# Tuning a nanobody against glutaredoxin 1

The target is glutaredoxin 1 from Sphingomonadaceae: MTDTPFRPRIWLLKSCPFCLKLRIALSEMAMEGRVEYIVFEKGDAAEADLRARLTQAGITPSYPAAEVAPGEYATESDDLIARYASEVGVDPETDLPLLRYYREGVFPKFLDMFQTLKDMGHDPA

The starting nanobody, numbered sequentially along its chain: QVQLVESGGGLVQAGGSLRLACIASGRISRDSVIAWFRQAPGKEREFVAAIALVNGRTYYGESVKGRFTISRDNAKNTVYLQMNRLKPEDTAVYFCAAGRLTLDFTDDPEEFTFWGQGTQVTVSS

Predicted starting complex, target first:
């Protein structure tokens, strides 16, 4: 048992645009010092550990994921953004211009380019 | 909570056209995929088409490519399936479904969380 206050743990797959979306939002909300980031690559022990935690909690594994309270897990980047925006009292649709810039431009284009490369038979991951 | 309601099914002659609508209520994440599946008697559900809400990218099953068009009305939370040059083989119950977009798009019905009740499409020869 530790005396340290609980810090949410945020698992981020290294090259995942959904994970970057969450990280941008949390950074813009000044939460960098209030959470623990666990950045991993596919196949890492951290991925296996996260998948086991999520499965035990009855959650289908997906990334990003967070331990939002001791033993309590959540997934889905937009849901996590909404959760933490509510905690800090901001509206993520109007109050986070850096998130908006990524979400409205880079993020949809990355997804389109990624899928286009896959349709052509490349593996861009 | 997302609720999906299909409309526009019915009886149509071979070679004809029909437009289905999927009206979503509740809060739909920008990361959602809205898809159409169909199921003929005694067969497994077959992927028909999908649209990613983040960027409007569309996906089609091979059996409908070139004949069906999926589209979205941004103002009305409605996704349409325009079905042209219909064949008797298109006869099925058509379901609207919603899931979360992942980096690797999947047409697996197991990856879709919310489902409508289905609408019957019957194509007579």
């Amino acid at each position: 048992m530790t005396d340290t206050p609980f810090r949410p743990r945020i698992w981020l797959l290294k090259s995942c645009p959904f994970c970057l979306k969450l990280r941008i939002a949390l950074s813009e909300m000044a939460m960098e010092g209030r959470v623990e980031y666990i950045v991993f690559e596919k196949g890492d022990a951290a991925e296996a550990d996260l998948r086991a935690r999520l499965t035990q909690a009855g959650i289908t594994p997906s990334y990003p994921a967070a331990e939002v309270a001791p033993g309590e897990y959540a997934t889905e980047s937009d849901d996590l953004i909404a959760r933490y925006a509510s905690e800090v009292g901001v509206d993520p649709e109007t109050d986070l211009p850096l998130l908006r810039y990524y979400r409205e431009g880079v993020f949809p284009k990355f997804l389109d380019m990624f899928q286009t490369l896959k349709d052509m038979g490349h593996d861009p991951a | 909570q997302v609720q999906l309601v299909e409309s526009g099914g019915g009886l149509v002659q071979a070679g004809g056209s029909l437009r289905l609508a999927c009206i979503a209520s509740g809060r739909i994440s920008r990361d959602s995929v809205i898809a159409w599946f169909r199921q003929a008697p005694g067969k497994e559900r077959e992927f028909v088409a999908a649209i990613a809400l983040v960027n409007g990218r569309t996906y089609y099953g091979e059996s409908v490519k070139g004949r069906f068009t999926i589209s979205r009305d941004n103002a009305k939370n409605t996704v349409y399936l325009q079905m042209n040059r219909l064949k008797p083989e298109d006869t099925a119950v058509y379901f609207c479904a919603a899931g979360r977009l992942t980096l690797d798009f999947t047409d697996d019905p197991e990856e879709f969380t919310f489902w409508g009740q289905g609408t019957q499409v019957t194509v007579s020869s």

Every structure and every verdict on binding here was computed rather than measured.

## CDR3 and its hydrophobic neighbours

The first candidate put histidine in place of Arg100 and serine in place of Phe105, both in the binder's CDR3. Arg100 had formed salt bridges with target Glu76 and Asp79, while Phe105 grazed Gln115. Predicted affinity declined, and the starting design remained the parent. His100 still lay against Glu76, but its salt bridges were gone, as was the one from binder Asp104 to target Lys118. A mostly neutral histidine probably suited the acidic patch poorly, though Ser105 may have contributed.

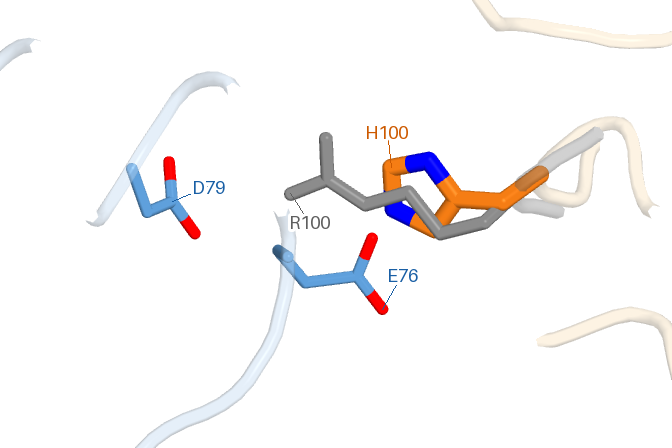
Histidine in place of Arg100 near Glu76 and Asp79, with the old side chain gray, the new one orange and target residues blue. In every panel, a dashed line is a polar contact in that particular model; a bond that most other predictions lack is treated as absent in the text.

Next came valine in place of Leu101, which had brushed target Phe18 and Leu111, and glycine in place of Asp104, the partner of Lys118. The mutations boosted predicted affinity, and this candidate became the parent. Val101 packed against Phe18 and Leu111, while Gly104 only skimmed the target. A compact side chain and a more flexible backbone may have let the loop settle, outweighing the lost salt bridge.

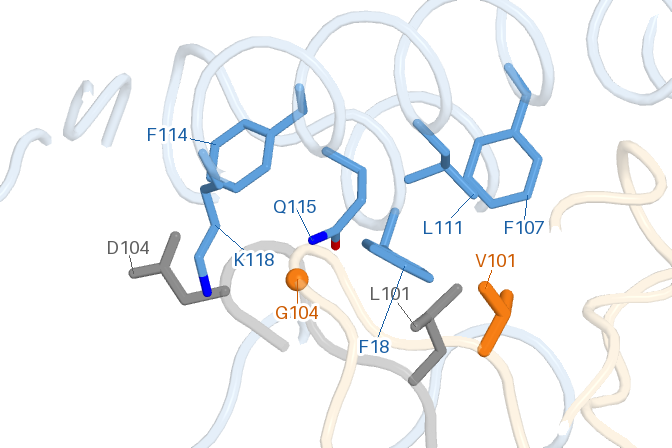
Valine in place of Leu101 and glycine in place of Asp104, with target Phe18, Leu111, Phe114 and Lys118.

Phenylalanine in place of Val101 then changed that contact with target Phe18 and Leu111. It was predicted to leave the binder far less able to bind, and was dropped. The ring kept Leu111 but lost Phe18, and binder Asn55 lost its hydrogen bond to the backbone of target Pro108. The site seemed too tight for an aromatic ring.

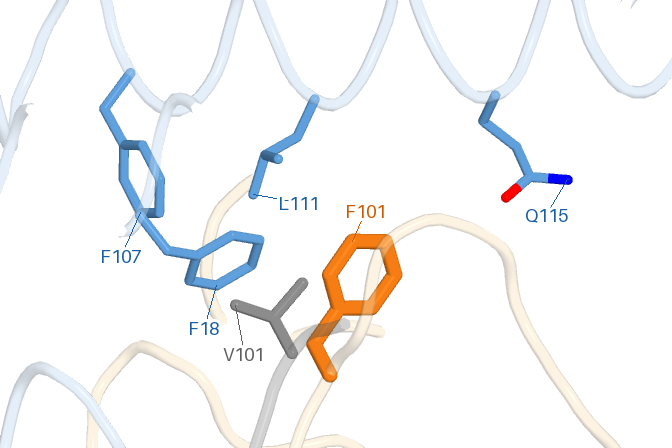
Phenylalanine in place of Val101, with target Phe18, Phe107 and Leu111.

Another candidate combined valine in place of Leu103 with methionine in place of Phe105. In the parent, Leu103 nestled against target Pro17, Phe18, Phe110 and Phe114, and Phe105 made a backbone hydrogen bond to Gln115. Following these mutations, modelled binding was much weaker, so the parent stayed. No reliable binding arrangement emerged. Valine may have been too short to reach the aromatic cluster, but Met105 could also have been responsible.

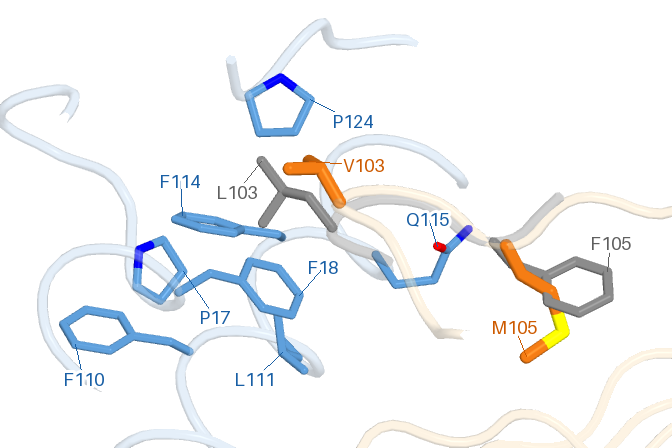
Valine in place of Leu103 and methionine in place of Phe105, with target Pro17, Phe18, Phe110, Phe114 and Gln115.

## The charged surface facing CDR1

Tyrosine in place of Arg30 arrived with aspartate in place of Ala52. Arg30 had formed a salt bridge with target Glu104, whereas Ala52, in CDR2, had no consistent contact. Predicted affinity was higher than the parent's, and both mutations were carried forward. Tyr30 rested on target Asp78, binder Asp31 gained a backbone hydrogen bond to that residue, and binder Arg27 packed against target Glu93. Some contacts lapsed, including Val101's with target Leu111. A better-seated CDR1 could explain the gain, although Asp52, still without a partner, might have acted indirectly.

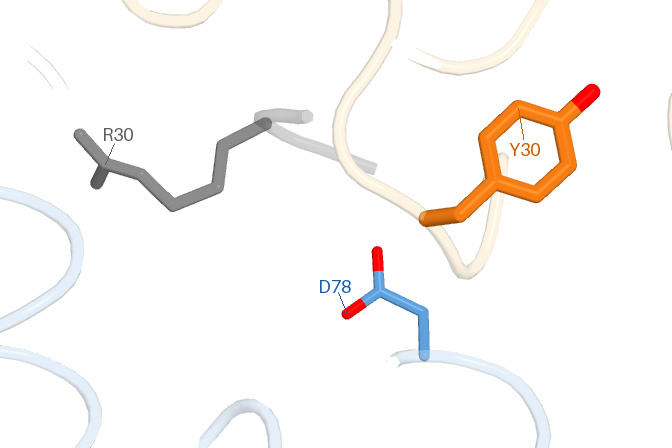
Tyrosine in place of Arg30 beside target Asp78, with the old binder laid onto the new pose.

The next candidate had isoleucine in place of Arg27 and glycine in place of Phe105. Arg27 had paired with target Asp91 as well as touching Glu93, and Phe105's backbone bonded to Gln115. With these mutations, predicted binding weakened sharply, and they were discarded. The complex could not be modelled confidently. Isoleucine offered no charge to the acidic loop, and glycine may have loosened CDR3; either could have done the damage.

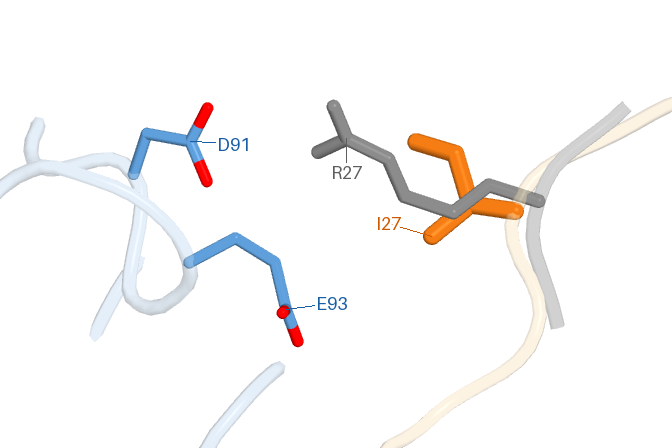
Isoleucine in place of Arg27, laid onto the parent's pose near target Asp91 and Glu93.

## CDR2 beside Pro108

Histidine in place of Asn55 altered a binder residue that rested on target Pro108. The prediction was a steep decline from the parent, which was retained. His55 lay against target Leu111 and Asp112 instead, while binder Tyr30 left Asp78 and binder Asp31 lost a salt bridge to Arg103. Accommodating the ring may have shifted the nanobody at CDR1's expense.

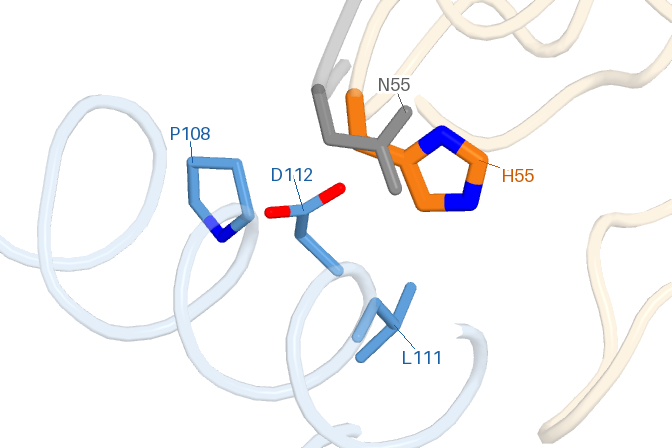
Histidine in place of Asn55, with target Pro108, Leu111 and Asp112.

## Around Lys21, Asp78 and Lys118

Tyrosine in place of Asp31 changed a well-connected binder residue. The aspartate had formed salt bridges with target Lys21 and Arg103, and a backbone hydrogen bond with Asp78, despite sharing that residue's charge. The mutation severely compromised predicted affinity and was set aside. No convincing pose was found, perhaps because a bulky, neutral ring could not satisfy the basic pair.

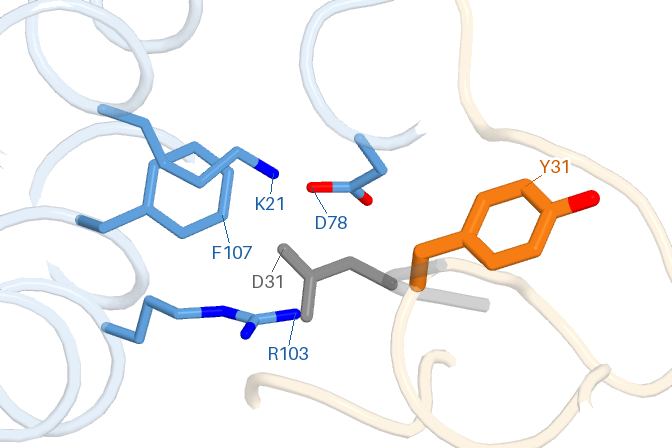
Tyrosine in place of Asp31, laid onto the parent's pose with target Lys21, Asp78 and Arg103.

Alanine in place of Asp31 put a small side chain at the same spot between target Lys21 and Arg103. This variant was expected to be far less able to bind, leaving the parent unchanged. Its placement was again uncertain. Since alanine adds no bulk, the result pointed to the missing carboxylate as a likely problem in both candidates.

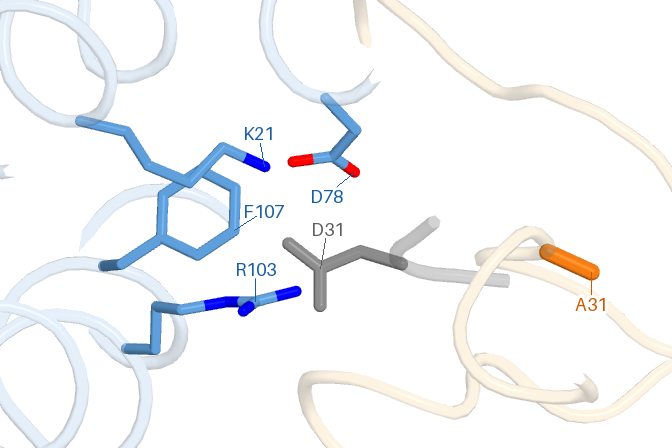
Alanine in place of Asp31, laid onto the parent's pose with target Lys21, Asp78 and Arg103.

Phenylalanine in place of Ser29 was paired with isoleucine in place of Gly104. Ser29 had only brushed target Asp78, and Gly104 had skimmed Phe114, Gln115 and Lys118. Following the mutations, the binder was predicted to bind much more weakly, and neither was kept. Ile104 packed against those same residues, but Phe29 found no steady partner, and binder Arg27 lost target Asp91 and Glu93. The extra packing apparently could not offset a disturbed CDR1.

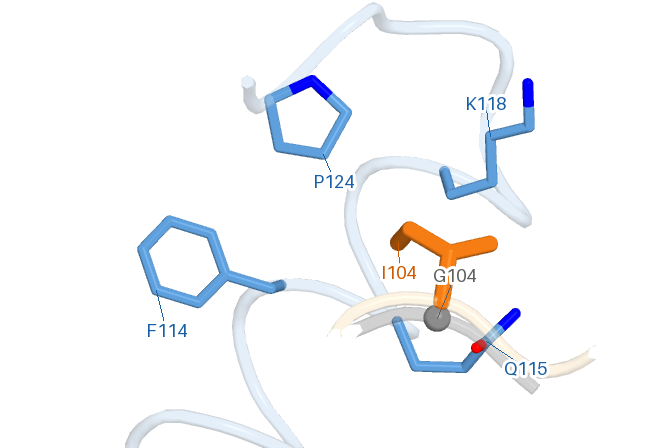
Isoleucine in place of Gly104, with target Phe114, Gln115 and Lys118.

Glutamate in place of Asp31 and asparagine in place of Arg100 changed the binder's links to target Lys21 and Arg103 and to Glu76 and Asp79, respectively. Computed affinity was far below the parent's, and the candidate was dropped. It had no dependable pose. Glutamate kept the charge but may have been too long, while asparagine removed a charge altogether, so glutamate's own effect remained unknown.

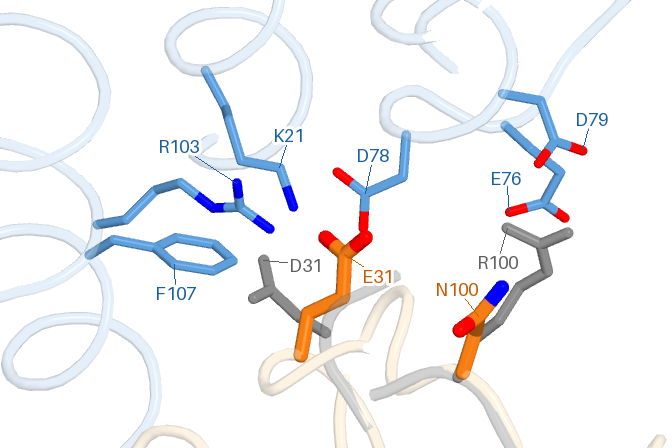
Glutamate in place of Asp31 and asparagine in place of Arg100, laid onto the parent's pose with target Lys21, Glu76, Asp79 and Arg103.

## Along the Phe107 to Lys118 helix

Threonine in place of Asn55 revisited the binder's contact with target Pro108. With this mutation, predicted binding improved, giving a new parent. Thr55 packed against target Leu111 and Asp112, just as histidine had, but the binder's other contacts were undisturbed. Its small, branched side chain probably fitted the helix without pushing the nanobody aside.

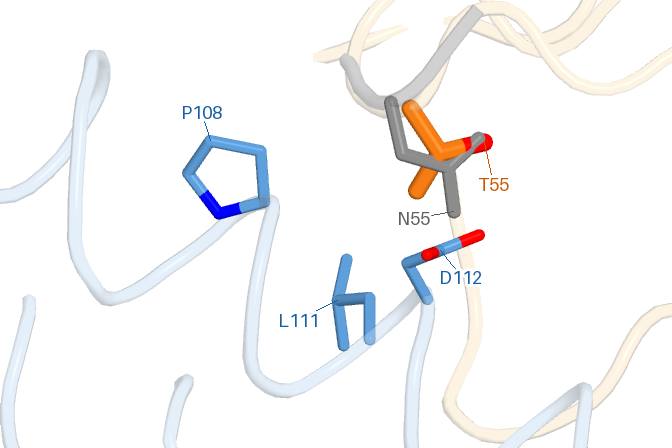
Threonine in place of Asn55, with target Pro108, Leu111 and Asp112.

Back in CDR3, lysine in place of Arg100 accompanied serine in place of Thr102. Arg100 had bridged target Glu76 and Asp79, while Thr102 lightly touched Phe18. Predicted affinity declined, and the parent stood. Ser102 made the same slight contact. Lys100 kept the salt bridge to Asp79 but not to Glu76, and binder Arg27 lost its bridge to target Asp91. Arginine's broad charged group likely spanned the acidic pair better, though the mutations were not separated.

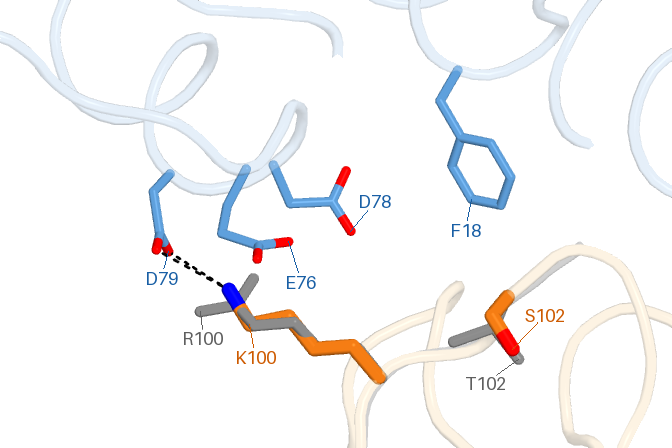
Lysine in place of Arg100 and serine in place of Thr102, with target Phe18, Glu76 and Asp79.

Proline in place of Thr58, which had no consistent contact, came with aspartate in place of Gly104, which skimmed target Phe114, Gln115 and Lys118. The mutations reduced predicted affinity and were not adopted. Asp104 restored the original salt bridge to Lys118, but binder Val101, Leu103 and Phe105 lost their contacts with target Phe18, Phe110 and Gln115, respectively. The bridge may have pulled CDR3 out of position. Pro58 made no steady contact but could have strained its own backbone.

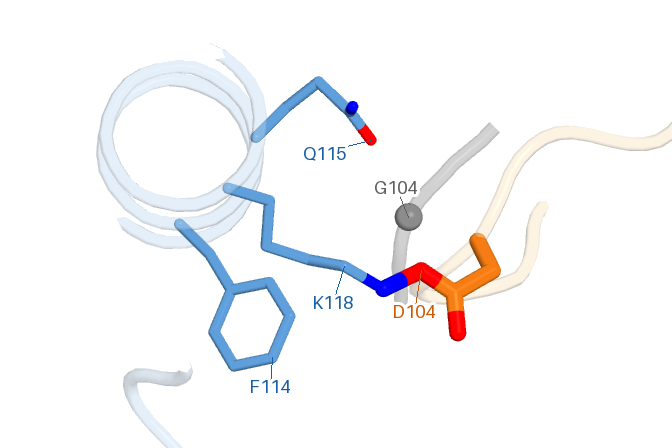
Aspartate in place of Gly104, with target Phe114, Gln115 and Lys118.

Leucine in place of Val54 enlarged a CDR2 residue packed against target Phe107 and Pro108. The variant was predicted to be far less able to bind, and valine stayed. Leu54 kept the same partners, yet binder Asp31 lost its bonds to target Asp78 and Arg103, and binder Arg27 lost Asp91. The longer side chain may have acted as a wedge, displacing CDR1.

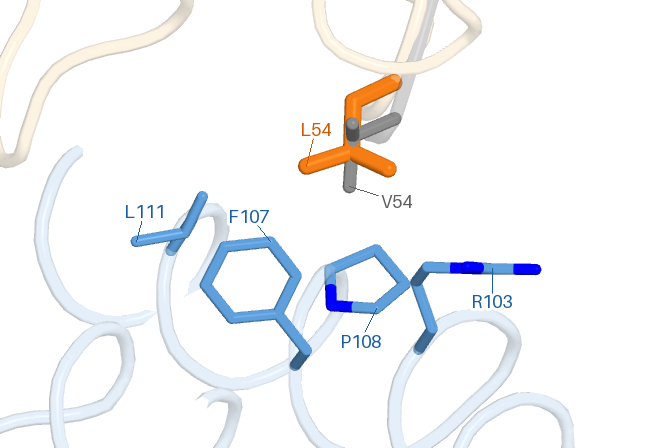
Leucine in place of Val54, with target Arg103, Phe107 and Pro108.

## Around Asp78 and Arg103

Phenylalanine in place of Asp31, the partner of target Lys21 and Arg103, was combined with serine in place of Thr55, which lay against Leu111 and Asp112. Modelled binding was much weaker afterwards, so the parent was kept. No trustworthy pose emerged. Given the tyrosine and alanine results, losing Asp31 was probably enough, and little could be learned about Ser55.

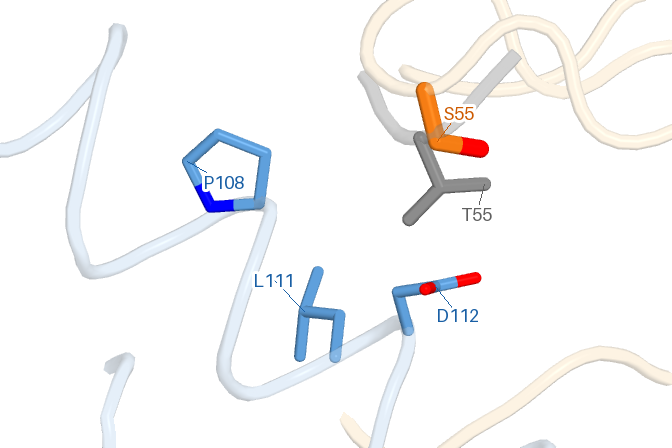
Serine in place of Thr55, laid onto the parent's pose with target Pro108, Leu111 and Asp112.

Glutamine in place of Tyr30 replaced the ring resting on target Asp78. Predicted affinity was lower than the parent's, and tyrosine remained. Gln30 hydrogen-bonded to target Glu93 and packed against Glu93 and Arg103, but binder Asp31 lost its backbone bond to Asp78. Tyrosine may have helped by holding the loop in position for that bond.

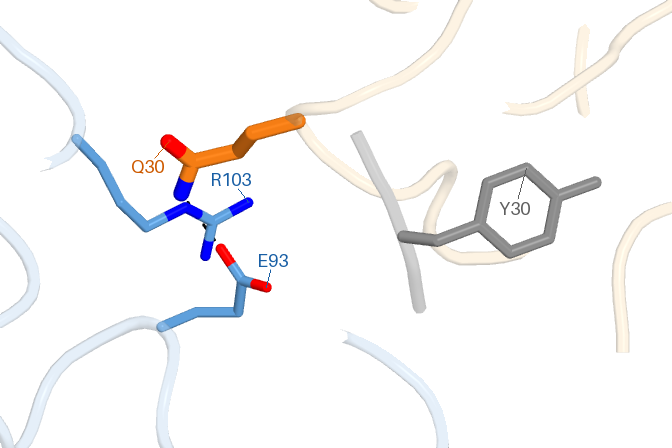
Glutamine in place of Tyr30 near target Glu93 and Arg103, with the old binder laid onto the new pose.

## What the target wants

The best design carried Tyr30, Asp52, Thr55, Val101 and Gly104. It was predicted to bind far better than the start, with a confidently modelled interface.

Its sequence: QVQLVESGGGLVQAGGSLRLACIASGRISYDSVIAWFRQAPGKEREFVAAIDLVTGRTYYGESVKGRFTISRDNAKNTVYLQMNRLKPEDTAVYFCAAGRVTLGFTDDPEEFTFWGQGTQVTVSS

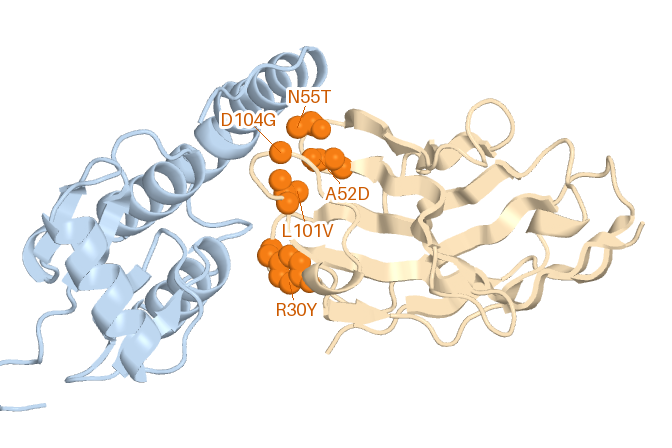
The final complex, with the target pale blue, the binder pale orange and side chains that differ from the start as orange spheres.

The predictions favored matched charges: binder Asp31 for target Lys21 and Arg103, Arg100 for Glu76 and Asp79, and Arg27 for Asp91. Evidence was clearest for Asp31, as the arginines only changed alongside other residues. Binder Arg57, never mutated, bridged target Asp112 and Asp119, while Tyr59 packed against Gln115.

On the hydrophobic surface, they favored compact, branched binder residues: Val54 against target Phe107 and Pro108, Thr55 against Leu111, and Val101 against Phe18. Binder Leu103 reached target Phe110 and Phe114, with glycine at 104 and phenylalanine at 105 the best-supported neighbours. An aromatic ring suited binder position 30, over target Asp78.

The predictions argued against removing Asp31's charge and against leucine at 54, histidine at 55 or phenylalanine at 101. New local contacts repeatedly failed to pay off when the rest of the interface lost its fit.